The chemical problem at this site is a mixed surface: a beta strand whose backbone offers hydrogen bonds, lined with both greasy and polar side chains, with a loop at one end and an arginine-rich helix at the other. A binder has to deal with all of these at once. The target is a plasmid stabilization system protein from Salinisphaera sp., and the binder is a 66-residue minibinder.

Target sequence: MQAAKLKPYPWKRLWRTFAAGTVVQIEFLRAARAEAREQAAYYQEIEAGLDECFIDELDRILALLSAYPAIGQRIAEDVRRLDLTGFPHAVVYRLEQGRLLILAISHHRRRPGYWRGRLSN

Starting binder: MKKLTYEEAKEEIVKRAEELAKKYNERPVVIFMEPDPDDDDYEAYISGVGYKVEYKRNGEIIEEEE

Folding the sequences together gives this model.
């Protein structure tokens, strides 16, 4: 028995972002992807529908970033943050030529700058 | 059948998004999820034109239309 046809969320409605110019590229680092999934799972356990609200807000933030890449508050040389509304998280991202690199979906209680190791190369 | 690297898949997915942008006169957003180290499995999405395309390096491409 296979549940390969899993559709966790109606992403096409949530990701319906339109911006003039070149194709907008957003890349989640593995750790940021994990944080988003862990946070959504947590909210799903707490209250039915709260995970959907979290994902909707995250999608709204990504749509804003796709249209206005520099809207986030600069918190380091090339790193910005933008808070989610109604949730204690921020999107921490690096504004790069040709893409937005999502470094973290940071809970406000995490140590400031804990994501800096993710910039290593 | 050739399995694409993550970087090769990103190139293909961007080309696909550009084709869709022209076809629908819209600018889709491409979202990439960095895979685990040494893992062939990754996820990517094209969004913004009323459909979702998932692209997985393990040889599976999942397209959903709306």
């Amino acid at each position: 028995m296979q549940a390969a046809k899993l559709k966790p969320y109606p992403w096409k409605r949530l990701w319906r972002t339109f911006a003039a110019g070149t194709v907008v590229q957003i890349e989640f680092l593995r750790a940021a992807r994990a944080e988003a999934r862990e946070q959504a799972a947590y909210y799903q356990e707490i209250e039915a529908g709260l995970d959907e609200c979290f994902i909707d807000e995250l999608d709204r933030i990504l749509a804003l970033l796709s249209a206005y890449p520099a809207i986030g508050q600069r918190i380091a040389e090339d790193v910005r943050r933008l808070d989610l509304t109604g949730f204690p998280h921020a999107v921490v991202y690096r504004l790069e030529q040709g893409r937005l690199l999502i470094l973290a979906i940071s809970h406000h209680r995490r140590r400031p700058g804990y994501w800096r190791g993710r910039l290593s190369n | 059948m050739k399995k694409l690297t993550y970087e090769e898949a990103k190139e293909e997915i961007v080309k696909r998004a550009e084709e869709l942008a022209k076809k629908y006169n819209e600018r889709p957003v491409v979202i990439f999820m960095e895979p685990d180290p040494d893992d062939d499995d990754y996820e990517a999405y094209i969004s913004g034109v009323g459909y979702k395309v998932e692209y997985k390096r393990n040889g599976e491409i999942i397209e959903e239309e709306e």

Every structure and outcome here is a computational prediction, judged at the interface, and none is a measurement. Each mutant is built on and compared with the template, meaning the best design so far. At the start, the binder's first strand pairs with target V24 to F28, its helix lies over target V23, Q25 and E27, and the loop after the strand meets target R30 and R33.

## Mutant 1: N25L+S47T

Both replacements are in binder loops: N25 has no steady contact with the target, and S47 only grazes target W15. The predicted call for N25L+S47T is much weaker binding. The model cannot place this mutant reliably, and such marginal contacts don't explain why.

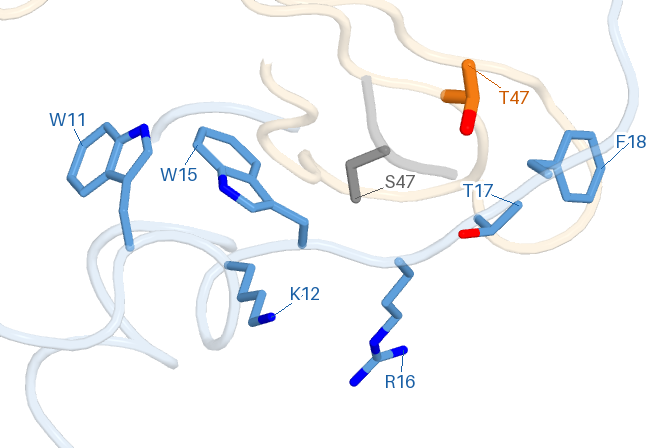
S47T near target W15, with the old side chain in gray, the new one in orange and target residues in blue. In every panel, a dashed line is a polar contact in that particular model; the description keeps to bonds found in a majority of the models.

## Mutant 2: A17L+E34Q+D36P+E43I

Binder A17, in the helix, rests on target V23. Loop residue E34 makes a backbone hydrogen bond with target F28 and lies against target L29 and R30, while binder D36 and E43 form salt bridges with target R33 and R37, respectively. Carrying these replacements, the binder is predicted to bind far worse than the template, with no dependable pose. Removing three acids opposite an arginine-rich helix is a plausible cause, though no single replacement can be blamed.

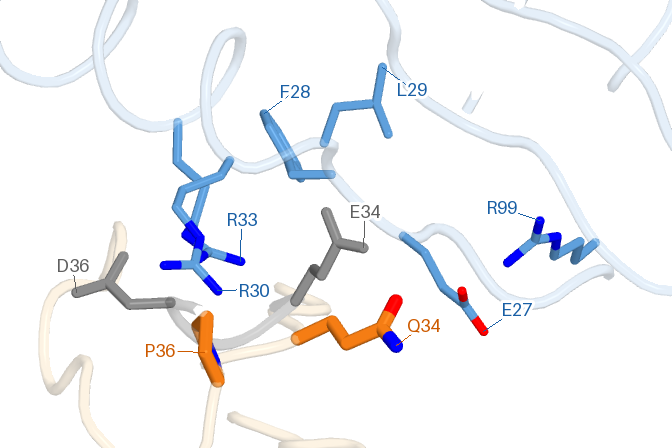
E34Q and D36P beside target F28, L29, R30 and R33.

## Mutant 3: P28N+F32Y

Both positions are on the binder's pairing strand. P28 brushes target V23 and V24, while F32 covers target Q25 and E27 and makes backbone hydrogen bonds with target I26 and F28. The complex with the P28N+F32Y variant is modelled as far weaker, and its arrangement is uncertain. The added hydroxyl may fit poorly, or asparagine may be a poor strand former here; this mutant cannot separate the two.

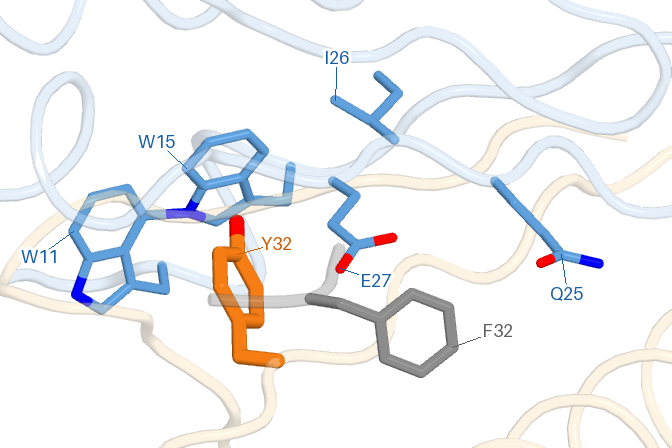
F32Y near target Q25, I26 and E27, with the variant laid onto the earlier design's pose.

## Mutant 4: M33Y+P35E+P37D+E43P

Binder M33 ends the pairing strand against target R33. In the following loop, P35 skims target R30 and R33 and P37 leans on target R30, while E43, in the second strand, pairs with target R37. The prediction is reduced binding, without a trustworthy pose. Extra acids might seem suited to arginines, but losing two prolines probably loosens the loop, and a new proline could disrupt the second strand.

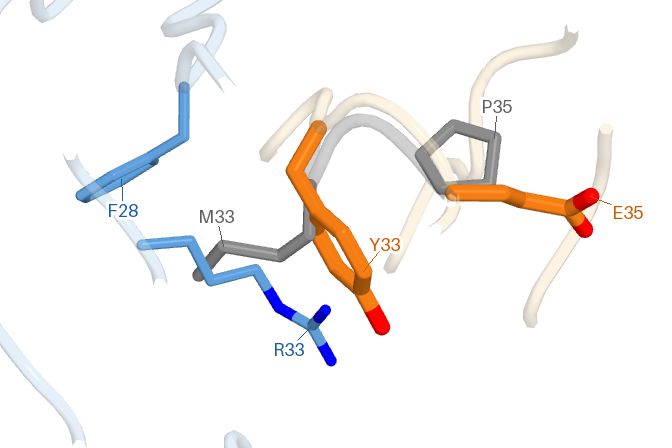
M33Y and P35E next to target F28 and R33.

## Mutant 5: K10L

K10, on the binder helix, forms a salt bridge with target E27 and also sits near the like charge of target R99. With leucine there, the binder is expected to bind worse than the template, and no reliable pose emerges. Leucine removes both the attraction and the repulsion, so the salt bridge apparently matters more.

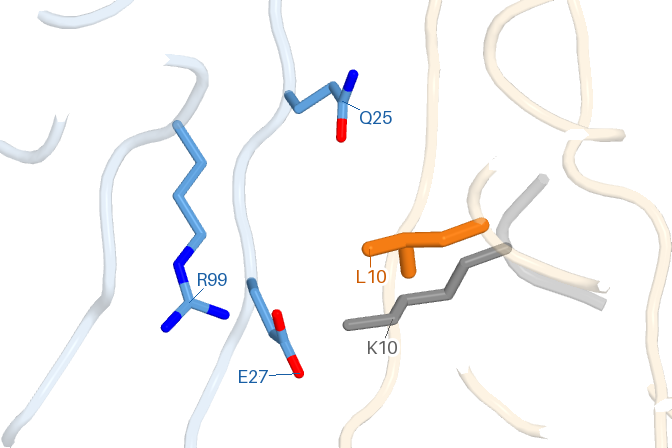
K10L near target Q25, E27 and R99, with the variant laid onto the earlier design's pose.

## Mutant 6: E26W+I31F+G48K+E64A

The main contact here belongs to binder I31, on the pairing strand, which sits against target F28. Among the binder's loop residues, G48 grazes target W15, and E26 and E64 make no lasting contact. The mutant complex is predicted to be less tight, with its geometry unresolved. Phenylalanine may crowd target F28, but losing a flexible glycine could also strain the binder.

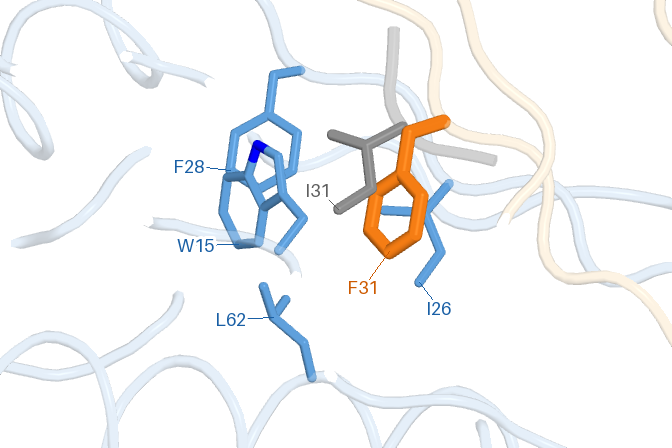
I31F among target W15, I26, F28 and L62.

## Mutant 7: V30R

Binder V30 is central to the pairing strand, touching target V23 and making backbone hydrogen bonds with target V24 and I26. The predicted call is a large loss of binding, and the model finds no convincing pose. Valine is compact, nonpolar and favors strands, so a long, charged arginine probably spoils both the hydrophobic contact and the pairing around it.

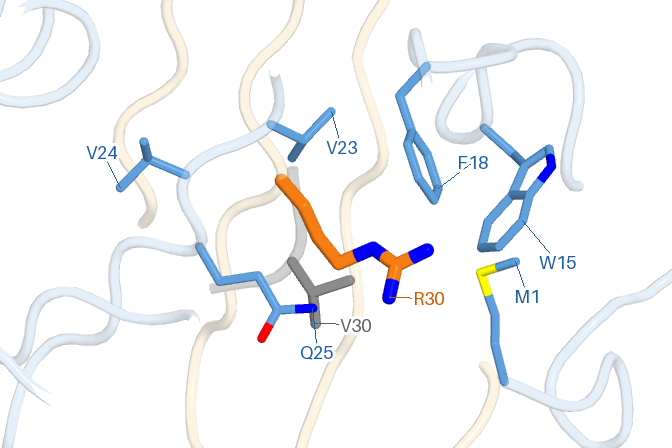
V30R near target F18, V23, V24 and Q25.

## Mutant 8: E26K+P28L

Binder E26, in the loop before the pairing strand, has no steady contact, and P28 only brushes target V23 and V24. Carrying E26K+P28L, the binder is predicted to bind better, and it becomes the template.

K26 now makes a backbone hydrogen bond with target G21, and L28 makes them with target T22 and V24, although binder F32 loses touch with target Q25. Proline has no backbone NH to donate, so replacing it plausibly lets the pairing extend. Removing it is evidently no guarantee, since P28N+F32Y also does so, and the credit here belongs to the pair.

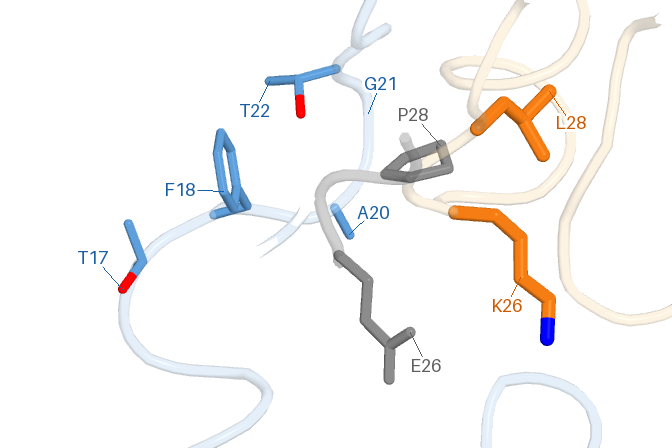
P28L and E26K beside target A20, G21 and T22.

## Mutant 9: E11K+D41Y+A44V+G50P

None of these binder residues steadily touches the target: E11 is in the helix, D41 and A44 in the second strand, and G50 in the third. The complex with this variant is modelled as tighter, so all four replacements join the template.

The new side chains make no steady contacts either, but the pose shifts, and binder D39 and E43 gain salt bridges with target R33. The effect looks indirect, perhaps through a firmer binder sheet, as valine suits strands better than alanine.

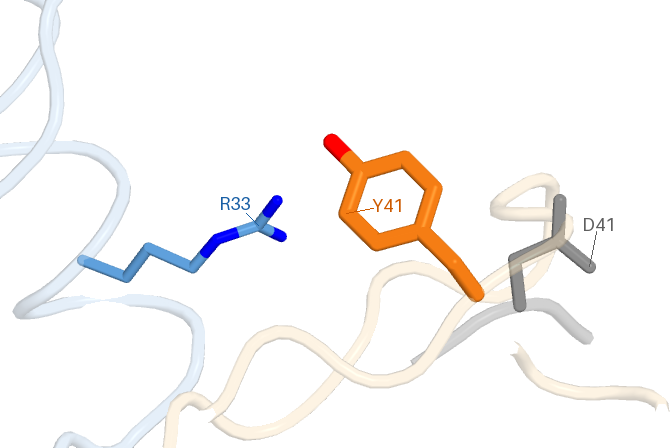
D41Y and target R33, with the old binder laid onto the new pose.

## Mutant 10: E18K

E18, on the binder helix, lies against target V23 in this template. Reversing its charge is predicted to reduce binding. K18 still touches target V23, but the pose shifts and binder E43 loses its salt bridge with target R33. The cost may lie in that shift, as the local contact does not explain it.

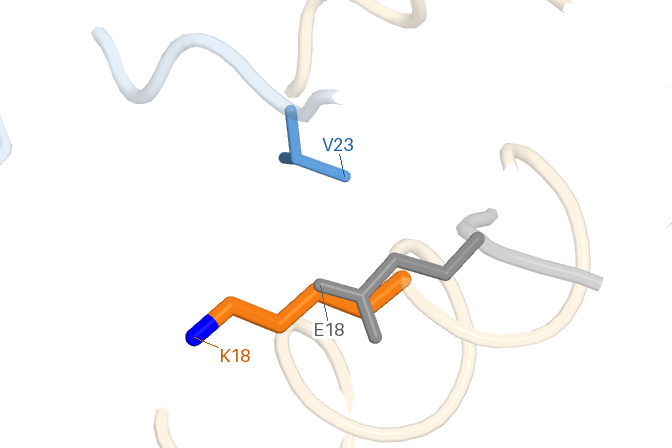
E18K beside target V23.

## Mutant 11: F32E+E54Y

Binder F32 lies by target Q25 and E27 and pairs its backbone with target I26 and F28, while E54, in the third strand, has no steady contact. With F32E+E54Y, the binder is expected to bind far worse and cannot be placed with confidence. Trading an aromatic ring for an acid next to target E27 is the likelier cause, though it is not tested alone.

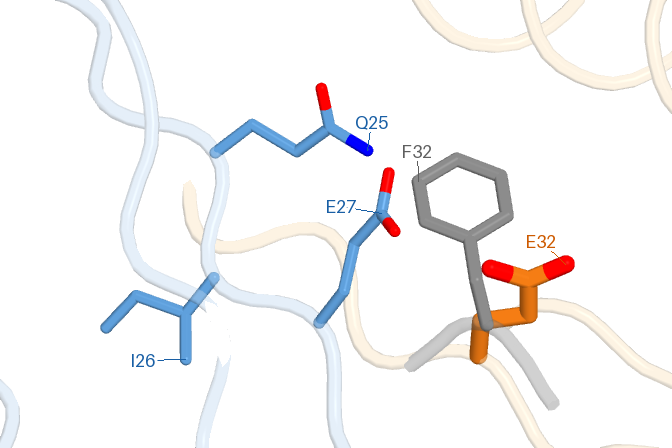
F32E facing target Q25, I26 and E27.

## Mutant 12: E34D

Binder E34 makes a backbone hydrogen bond with target F28, lies against target L29 and R30, and hydrogen-bonds to the backbone of that arginine. The E34D complex is predicted to be less tight than the template's.

D34 sits near target E27 and gains a salt bridge with target R30 and a backbone hydrogen bond to target R33, but loses the bond to the R30 backbone. Binder Y6, D36 and D39 also lose contacts with target E27, R30 and R33, respectively. The charge is unchanged, so aspartate's shorter reach is the likely problem.

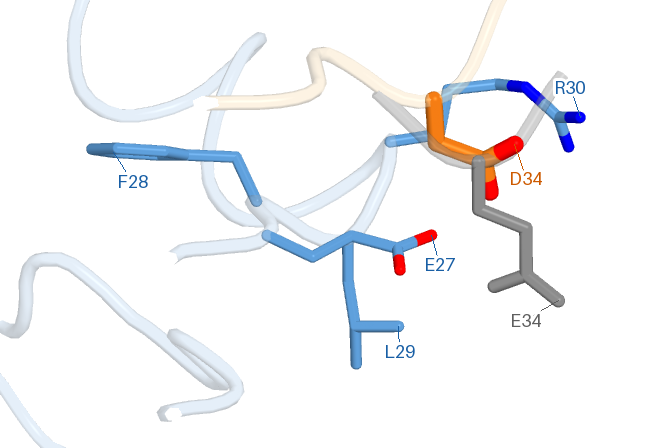
E34D among target E27, F28, L29 and R30.

## Mutant 13: P35A

In this template, the backbone of binder loop residue P35 hydrogen-bonds to target R30. The predicted call for P35A is weaker binding. A35 only skims target R30 and R33, binder E34 loses its hold on target F28 and L29, and binder Y6 no longer rests against target E27. Proline's rigidity probably holds this loop in a shape that serves its neighbors.

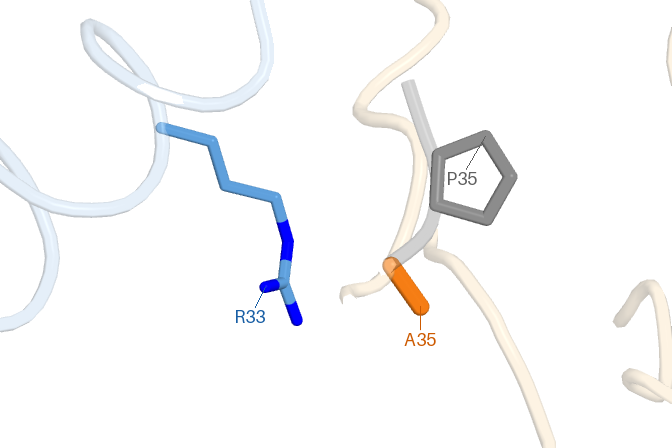
P35A near target R33.

## Mutant 14: R27D+I31V+E34L+E66D

Binder loop residue R27 leans on target V24, I31 meets target F28, E34 grips target F28 to R30, and the terminal E66 has no steady contact. Carrying all four replacements, the binder is predicted to bind far worse, with no settled pose. Leucine cannot make glutamate's side-chain hydrogen bonds, and valine offers target F28 less surface, so several losses may add up.

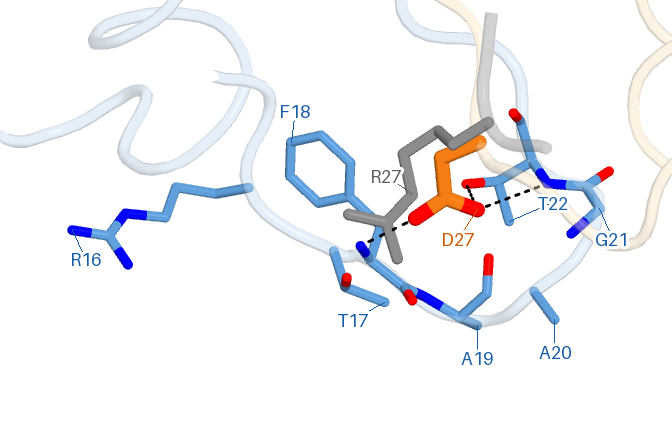
R27D beside the target stretch from R16 to T22.

## Mutant 15: A17Q+E54W

Binder A17 rests on target V23, while E54 makes no steady contact. The complex with the A17Q+E54W variant is modelled as about equally tight, and the template stays.

In a shifted pose, Q17 hydrogen-bonds to the backbone of target V24, binder R27 reaches target G21, and binder S47 meets target W15, while W54 remains uninvolved. However, binder L28 loses its backbone pairing and V14 leaves target Q25. Gains and losses appear to cancel.

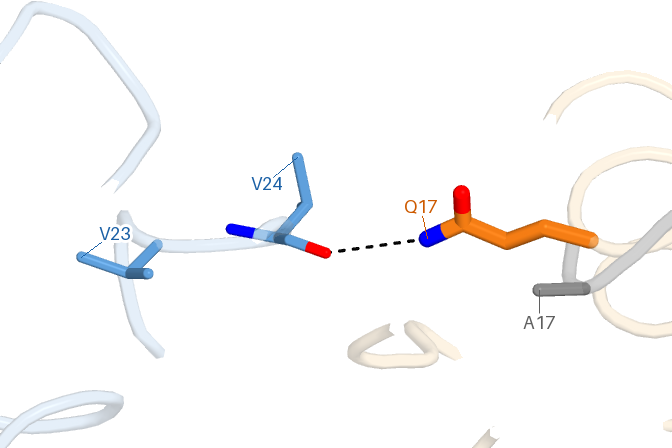
A17Q near target V23 and V24.

## Mutant 16: E18K+E34D

This combines replacements at binder E18, which touches target V23, and E34, which holds target F28 to R30. The prediction is a large drop in binding.

K18 keeps its contact, but the pose shifts, and D34 lies near target E27 without the bond to the target R30 backbone. Binder K10 settles against target E27, while Y6 loses both its hydrogen bond and its packing there, and binder D36 slips off target R30. The two individual penalties seem to compound.

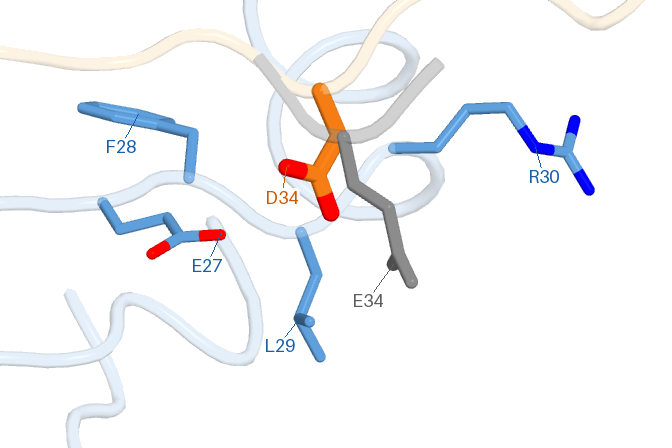
E34D beside target E27, F28, L29 and R30.

## Mutant 17: Y42F

Binder Y42, in the second strand, has no steady contact with the target. Without its hydroxyl, the binder is predicted to bind better, and Y42F enters the template.

F42 makes no steady contact either. Binder K10 now lies against target E27, binder E34 comes near that same acid, and binder D39 and E43 lose their salt bridges with target R33. These changes don't readily explain the gain; better packing within the binder is one possibility.

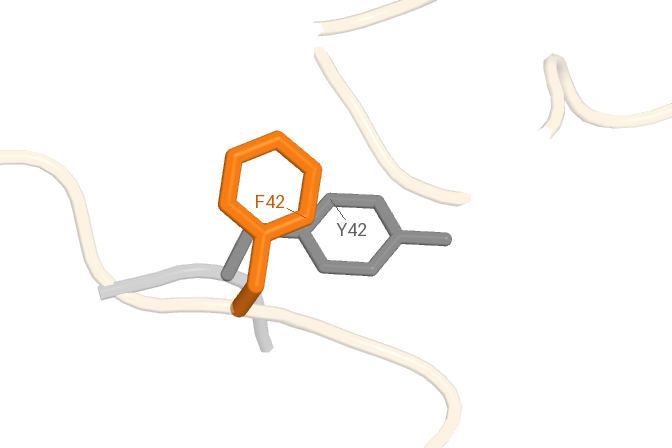
Y42F, with no target residue close enough to be drawn.

## Mutant 18: E18K

Binder E18 still touches target V23, now in the template containing F42. This time the E18K complex is predicted to be about as tight as the template's, and the replacement is not kept. K18 preserves the contact. The bridge from binder E43 to target R33, lost in mutant 10, is already absent, which may be why the same replacement costs nothing evident.

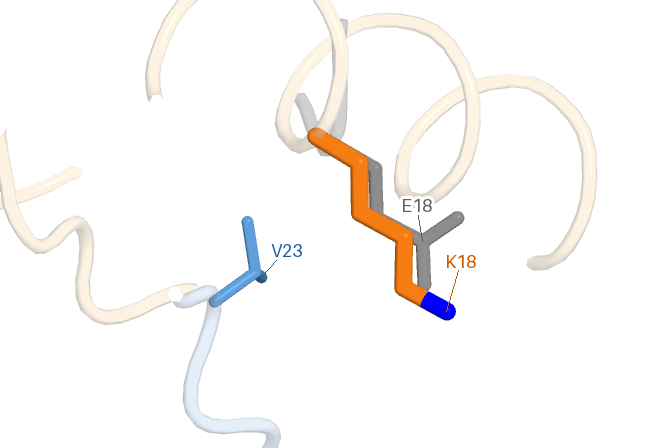
E18K next to target V23.

## Mutant 19: V14T+R27T

V14, on the binder helix, contacts target Q25, and binder loop residue R27 leans on target V24. The predicted call is enhanced binding, and both replacements are kept.

T14 only grazes target V23 and Q25, T27 hydrogen-bonds to the backbone of target A19, and binder F32 regains its contact with target Q25. A short hydroxyl side chain plausibly suits the exposed backbone of the target loop, though neither threonine is tested alone.

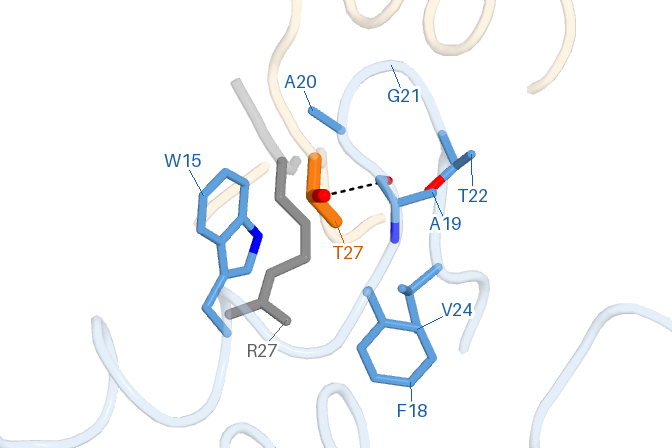
R27T beside target A19, A20, G21, T22 and V24.

## What this target wants

The overall best is mutant 19, carrying E11K+V14T+E26K+R27T+P28L+D41Y+Y42F+A44V+G50P. It has a confidently modelled interface and is predicted to bind far better than the start.

Final binder: MKKLTYEEAKKEITKRAEELAKKYNKTLVVIFMEPDPDDDYFEVYISGVPYKVEYKRNGEIIEEEE

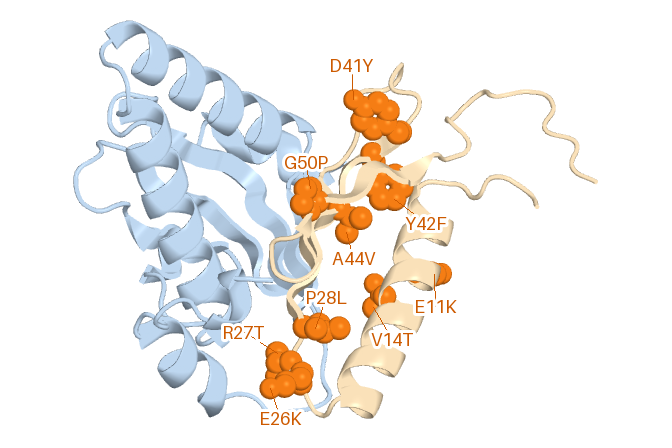
The whole final complex, with the target in pale blue, the binder in pale orange and side chains that differ from the start as orange spheres.

Above all, the predictions favor extended backbone pairing, with binder positions 26 to 34 running along target G21 to F28. They favor a residue with a free backbone NH at binder 28, here leucine, and accept threonine at 27 reaching the target loop. The middle of the binder strand stays nonpolar: V30 against target V23, I31 against target I26 and F28, and F32 over target Q25 and E27. The evidence is clearest for V30, since 31 and 32 change only alongside other positions.

On the polar flanks, the predictions favor binder K10 and Y6 at target E27, a full-length glutamate at binder 34 followed by proline at 35, and acids at binder 36 and 43 facing target R33 and R37. They argue against charged side chains in the middle of the pairing strand, a nonpolar replacement for K10, and shortening E34 or loosening its loop. More salt bridges do not always mean better predicted binding, and positions with no target contact, such as binder 42, can still matter.